The target is chorismate mutase from Streptomyces, possibly a single domain of it.

Target sequence: MDALTEQATHRSLSRIEQLDHEIIELLLRRREMARELPAPSAPRATDPGFAEAVRAITGRYREHLGGGGELVARAVLVLCHPGQRP

Starting minibinder sequence: NKLLKKLQSYESPNQVILFLTTQKQFFENKIDDLKKHGQDSSKIEKALKSIIKLRKNFKKTKKLSKKQVDKVEKDFKELNKKYNLPLFDDVQ

The predicted pose of the binder on its target:
């Protein structure tokens, strides 16, 4: 790999690294927002409205990013699962 | 079998494993949520066991057992019926 190609590769990796930092920041923000949702009076596990929201999110990712996007959405939902409030 | 076709459509074994891993986590979260609300989680625990078996076998063999996939799909349909949820329209 010549010097010009190596330098261009290094620059591209740096830009990708910056994007990953931004993605991580957005995921942290998204998770915090999900954790701030009010605790429901009934379980989310059996709430049709919550199931529909999950389907809408995964469908939106699949629409823009394909089947891999659906898998990303599923991982995001696992990461951002609204836990029990303190 | 809609679940088998969906799993076969992924580009790599790692994508199948990711699907099964996220489904395992979804059910674990649902079980925790039901328990925190004092509700019975036994049907979801049954479905979780079938997901764990399918995931374990696929990780070892890289082959989808039709019997195990059919069991998972049956468990999903029973959950959808019990809770009136669209848990399995396109695997949701």
């Amino acid at each position: 790999m010549d010097a010009l190609t190596e330098q261009a590769t290094h620059r591209s990796l740096s830009r990708i690294e910056q994007l990953d930092h931004e993605i991580i920041e957005l995921l942290l923000r998204r998770r915090e927002m999900a954790r701030e949702l009010p605790a429901p009076s009934a379980p989310r596990a059996t709430d049709p409205g919550f199931a529909e929201a999950v389907r809408a999110i995964t469908g939106r990712y699949r629409e823009h990013l394909g089947g891999g996007g659906e898998l990303v959405a599923r991982a995001v939902l696992v990461l951002c699962h609204p836990g029990q409030r303190p | 079998n809609k679940l088998l076709k969906k799993l076969q459509s992924y580009e790599s074994p790692n994508q199948v494993i990711l699907f099964l891993t996220t489904q395992k986590q979804f059910f674990e979260n649902k079980i925790d949520d039901l328990k925190k609300h004092g509700q019975d989680s036994s049907k979801i625990e049954k479905a979780l066991k079938s997901i764990i078996k399918l995931r374990k076998n696929f990780k070892k063999t890289k082959k989808l057992s039709k019997k195990q996939v059919d069991k998972v799909e049956k468990d999903f349909k029973e959950l959808n019926k019990k809770y009136n949820l669209p848990l399995f329209d396109d695997v949701q």

Nothing here was measured in a binding experiment; the structures and outcomes alike are computed predictions.

The first step makes two changes to the binder, p.Leu85Trp and p.Asp90Leu, and is predicted to weaken binding greatly. In the starting design, our reference, these loop residues both reach the target: Leu85 rests against Thr46, and Asp90 forms a salt bridge with Arg62. The variant cannot be placed reliably. A crowded tryptophan or the lost charge could be responsible, but this step cannot separate them.

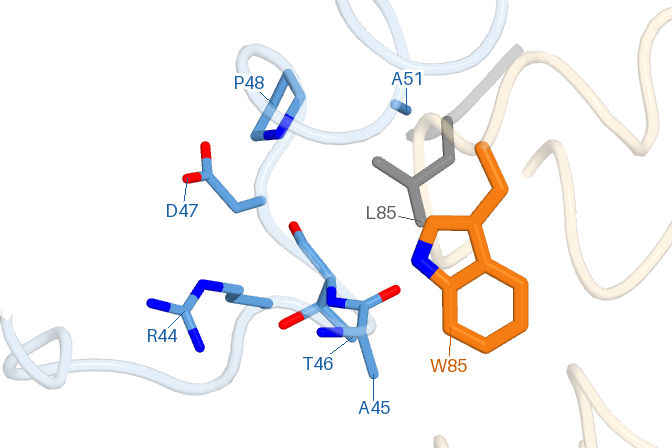
The p.Leu85Trp variant laid onto the earlier pose near target Ala45, Thr46 and Asp47, with the old side chain gray, the new one orange and target residues blue. Throughout, dashed lines are the polar contacts of just the one model drawn; the text follows the consensus of the predictions, so the two can differ.

With p.Asn29Phe, in the binder's second helix, the modelled interaction gets stronger. Asn29 touches only target His81, whereas phenylalanine lies against both His81 and Val78. The larger, nonpolar ring probably covers this patch of the target better than a small amide can. This design becomes the reference.

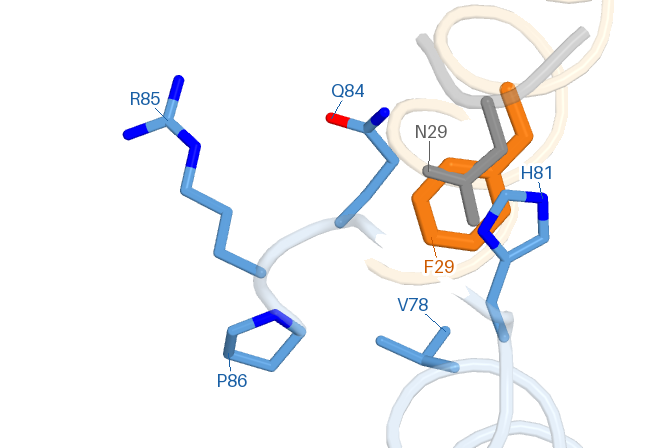
The p.Asn29Phe change beside target Val78, His81 and Gln84.

Further along that helix, p.Lys36Arg leaves predicted binding about the same. Lys36 has no stable partner on the target, and arginine merely grazes target Gln84. Exchanging one positive side chain for another at the rim seems to matter little, and the reference keeps its lysine.

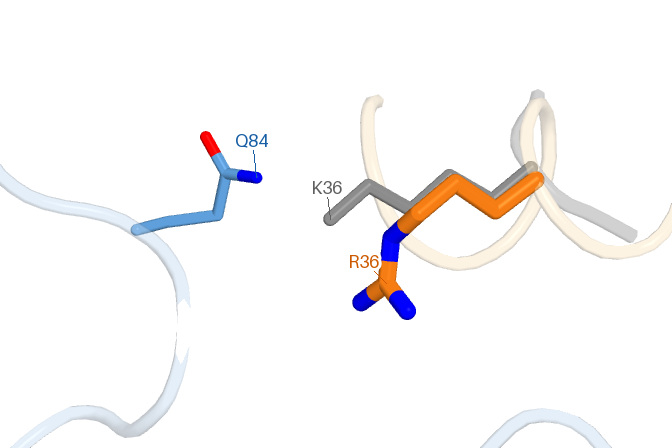
The p.Lys36Arg change with target Gln84.

Combining p.Gln25Leu and p.Asp90Leu makes the design less likely to bind, by the model. Helix position 25 contacts target Val78 with either side chain, but binder Thr22 loses its own contact with that valine. Asp90, which in the current reference leans on target Arg55, gives way to a leucine with no lasting contact. Either change could carry the cost, and neither is kept.

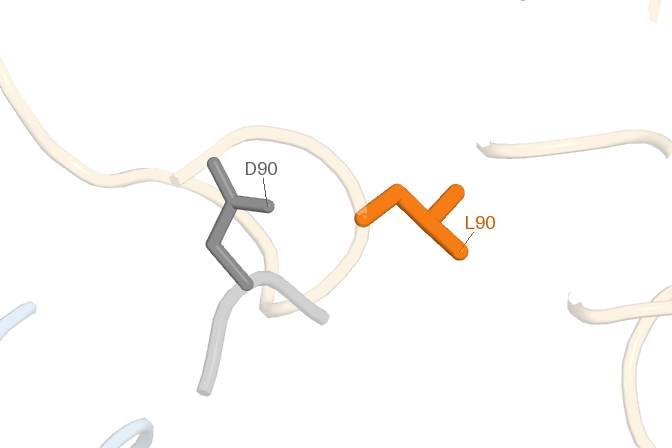
The p.Asp90Leu change, with the old binder laid onto the new pose and no target residue near enough to draw.

Next, p.Leu34Met is predicted to weaken binding sharply. Leu34, on the second helix, sits against target Pro43 and Ala45, and methionine holds on to neither. The binder shifts: its Lys30 stops packing against target Ala45, and its Asp33 loses both target Pro43 and a hydrogen bond to the Arg44 backbone. Leucine stays, its branched shape apparently fitting where a flexible chain of similar hydrophobicity does not.

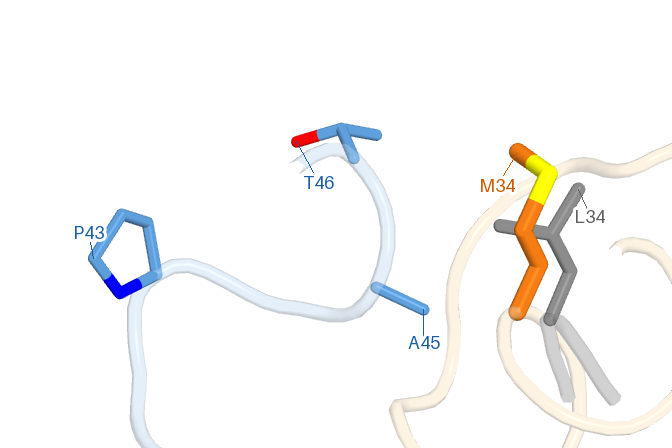
The p.Leu34Met change near target Pro43, Ala45 and Thr46.

In the binder's tail, p.Val91Met makes essentially no difference to the modelled interaction. Neither side chain engages the target consistently, so there is presumably little to gain or lose, and the reference stands.

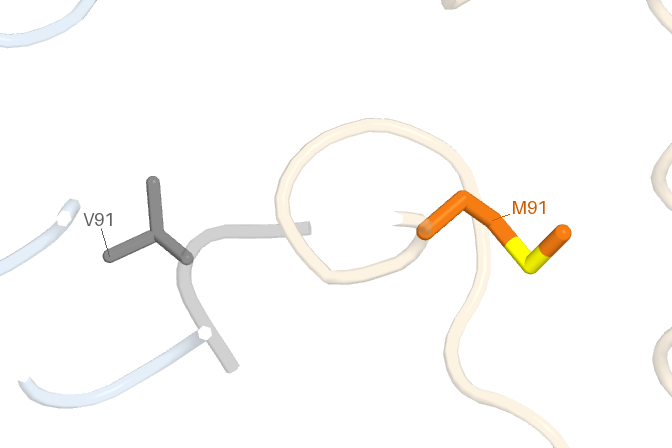
The p.Val91Met change, with the old binder overlaid on the new pose and no target residue within drawing range.

The modelled interaction gets weaker with p.Phe19Leu. Both residues, on the second helix, contact target Leu71 and Arg74 and hydrogen-bond to Arg74 through their backbone, so leucine may simply fill the space less well. Elsewhere, binder Lys30 and Asp33 lose hydrogen bonds to the target's Ala45 backbone. New contacts, including a salt bridge from Asp33 to target Arg44, do not appear to compensate, and Phe19 is retained.

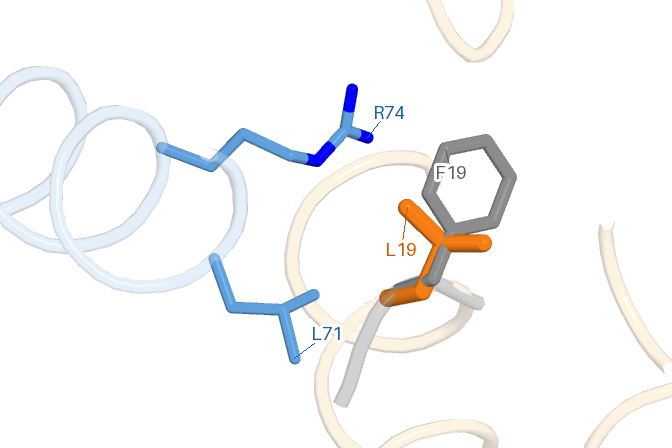
The p.Phe19Leu change against target Leu71 and Arg74.

After p.Leu87Gly, the design is about as likely to bind as before, by the model. Leu87 is a loop residue with no persistent contact, while the glycine backbone hydrogen-bonds to target Arg74. The binder moves, bringing its Phe26 and Phe29 onto target Phe50 but pulling its Asp33 off the target's Pro43 to Ala45 stretch. Gains and losses seem to cancel, and the change is not carried forward.

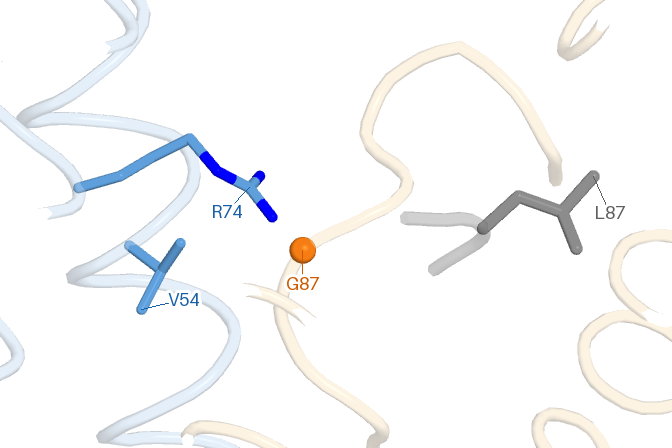
The p.Leu87Gly change near target Val54 and Arg74, with the old binder laid onto the new pose.

Back on the second helix, p.Phe29Gln is predicted to weaken binding. Glutamine still touches target His81, but trades the ring's packing against Val78 for a hydrogen bond to that residue's backbone. Binder Thr22 also loses Val78, and hydrogen bonds to target Ala45 disappear. With asparagine and glutamine both behind phenylalanine, this site seems to prefer a broad nonpolar face to an amide. Phe29 stays.

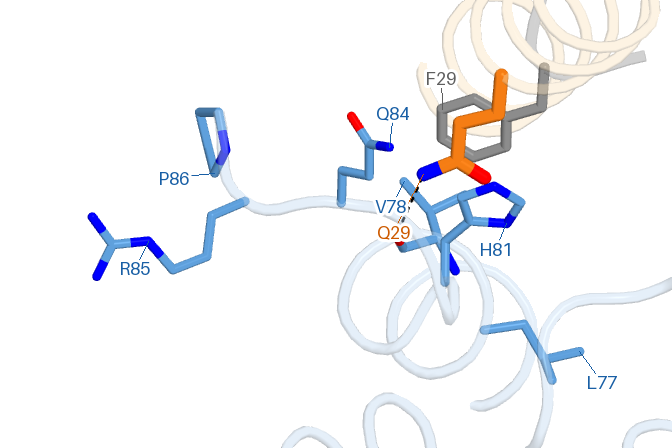
The p.Phe29Gln change beside target Leu77, Val78 and His81.

The change p.His37Gln makes binding far less likely, by the model. His37 lies near the end of the second helix, against Ala42 and Pro43 in a target loop. The glutamine variant has no dependable placement, so its contacts cannot be read. The flat histidine ring may offer the proline a surface that glutamine cannot, and the reference keeps it.

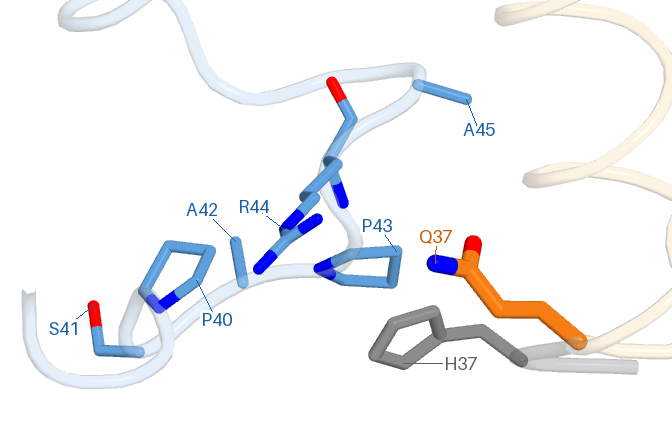
The p.His37Gln change along target residues Pro40 to Ala45.

With p.Lys63Ser and p.Phe88Lys together, the modelled interaction gets much stronger. Neither loop position holds a contact with the target before or after, so local contacts do not explain the result, and neither change can be credited alone. The binder does settle differently. Its Asp33 gains a salt bridge with target Arg44, its Lys30 meets target Arg44 and Phe50, and both give up hydrogen bonds to the Ala45 backbone. The pair enters the reference.

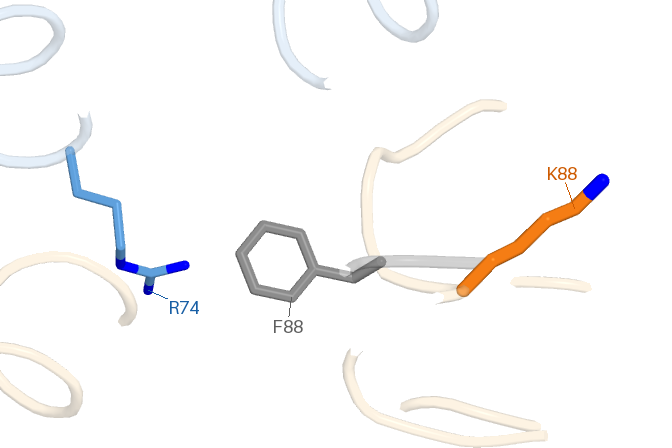
The p.Phe88Lys change with target Arg74.

Introducing p.Thr22Asp is predicted to weaken binding severely. Thr22, on the second helix, hydrogen-bonds to target Arg74 while nestling against both Arg74 and Val78. An aspartate beside an arginine might look attractive, yet the model finds no trustworthy arrangement for it. It probably loses threonine's methyl packing and puts a charge in a partly buried spot. Threonine is kept.

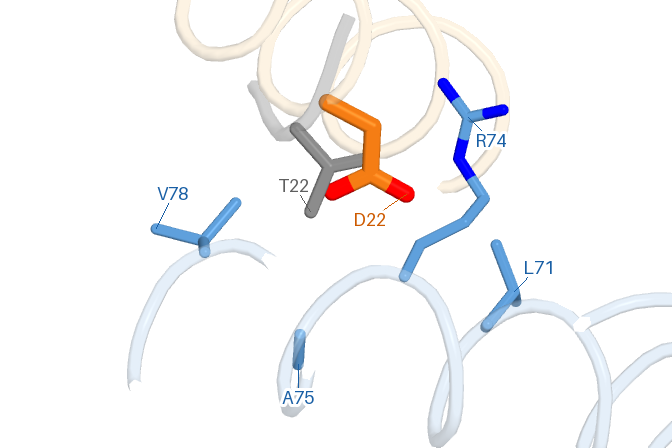
The p.Thr22Asp variant laid onto the earlier pose among target Leu71, Arg74, Ala75 and Val78.

In the tail, p.Asp89Phe makes the modelled interaction far weaker. The reference's Asp89 forms a salt bridge with target Arg62, whereas phenylalanine finds no stable partner. The distant bridge between binder Asp33 and target Arg44 goes too, as do the contacts of binder Lys30 with Arg44 and Phe50. A bulky hydrophobic ring seems ill suited to this polar neighbourhood, and the change is dropped.

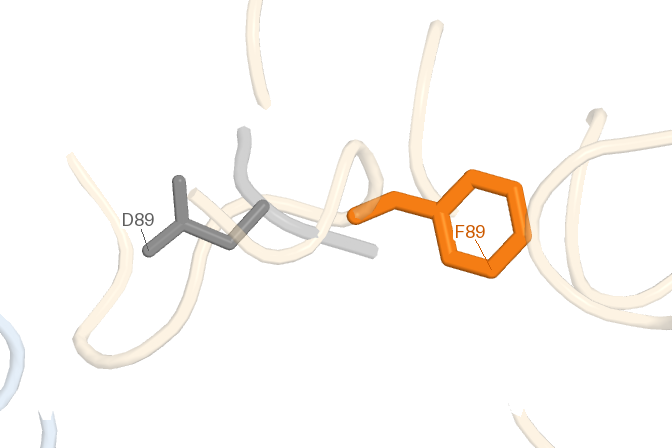
The p.Asp89Phe change, with the old binder laid onto the new pose and no target residue close enough to show.

Pairing p.Tyr10Arg with p.Asp33Ala leaves the design much less likely to bind, by the model. Tyr10 reaches from a binder loop to target Leu71. Asp33 touches target Pro43 and holds Arg44 by both a backbone hydrogen bond and a salt bridge. No reliable complex emerges for the variant. Alanine cannot make those polar bonds, and arginine may suit a leucine patch poorly, but their shares of the loss are unknown. Both are set aside.

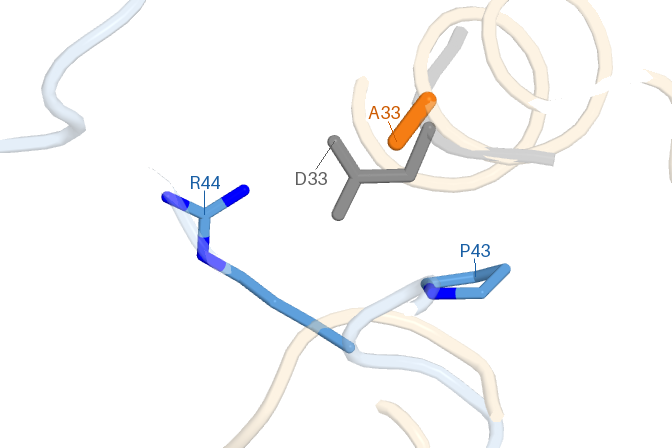
The p.Asp33Ala variant laid onto the earlier pose beside target Pro43 and Arg44.

The charge reversal p.Lys30Asp is predicted to strengthen binding. Lys30 extends from the second helix to target Arg44, Ala45 and Phe50, while the shorter aspartate touches only Ala45. Packing therefore does not explain the gain. Removing a positive charge beside Arg44 plausibly relieves repulsion, although Asp30 makes no salt bridge of its own. This variant becomes the reference.

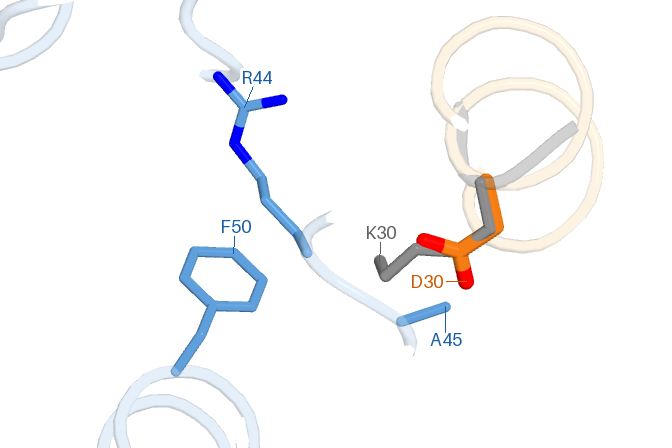
The p.Lys30Asp change near target Arg44, Ala45 and Phe50.

With p.Asp89Gln, predicted binding holds roughly level. The tail's salt bridge to target Arg62 is replaced by a hydrogen bond to target Thr58. Set beside the phenylalanine result, this suggests that position 89 needs a polar contact, though not necessarily a charged one. The reference retains Asp89.

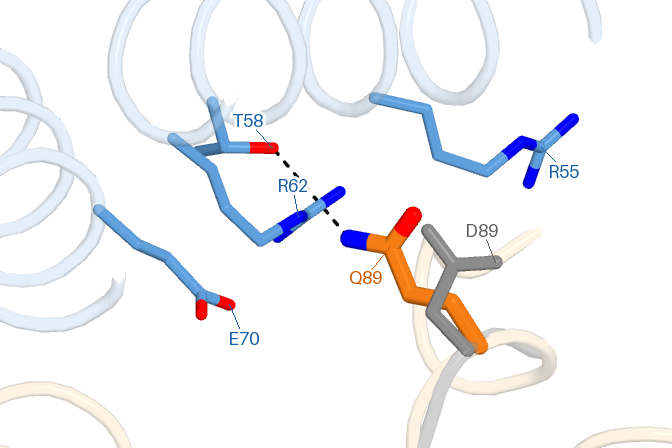
The p.Asp89Gln change among target Arg55, Thr58, Arg62 and Glu70.

The best design overall carries p.Asn29Phe, p.Lys30Asp, p.Lys63Ser and p.Phe88Lys. By the model, it is far more likely to bind than the starting design, and its interface is predicted with confidence.

Final sequence: NKLLKKLQSYESPNQVILFLTTQKQFFEFDIDDLKKHGQDSSKIEKALKSIIKLRKNFKKTKSLSKKQVDKVEKDFKELNKKYNLPLKDDVQ

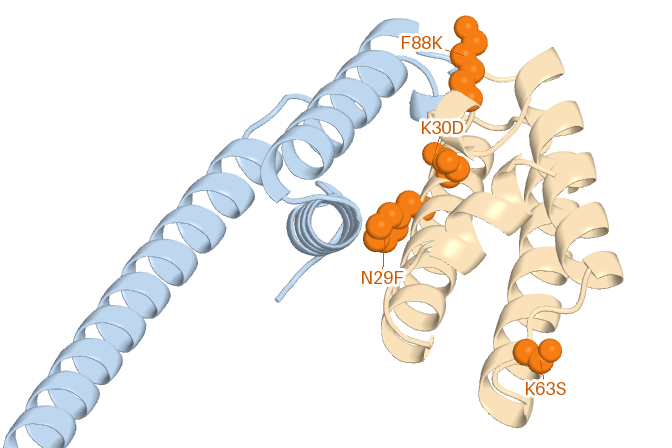
The whole final complex, with the target pale blue, the binder pale orange and side chains that differ from the start as orange spheres.

The predictions favor a binder whose second helix carries most of the interface. Over target Leu71, Arg74, Val78 and His81, they favor aromatic rings at binder positions 19 and 29, and a small, uncharged hydrogen-bonding residue, threonine, at 22. Binder Tyr10 and Phe26 also cover this surface, though neither is tested alone. Around target Ala42 to Ala45, the preference is for a branched leucine at 34, a histidine ring at 37 and aspartate over lysine at 30, with binder Asp33 pairing with target Arg44. In the tail, position 89 does best with a polar side chain that reaches target Arg62 or Thr58. Binder Ser63 and Lys88 are supported only as a pair, and seem to act indirectly.

On the binder, the predictions argue against replacing the rings at 19, 29 or 37 with the leucine or amides tried there, and against aspartate at 22, methionine at 34 and a bulky hydrophobic residue at 89.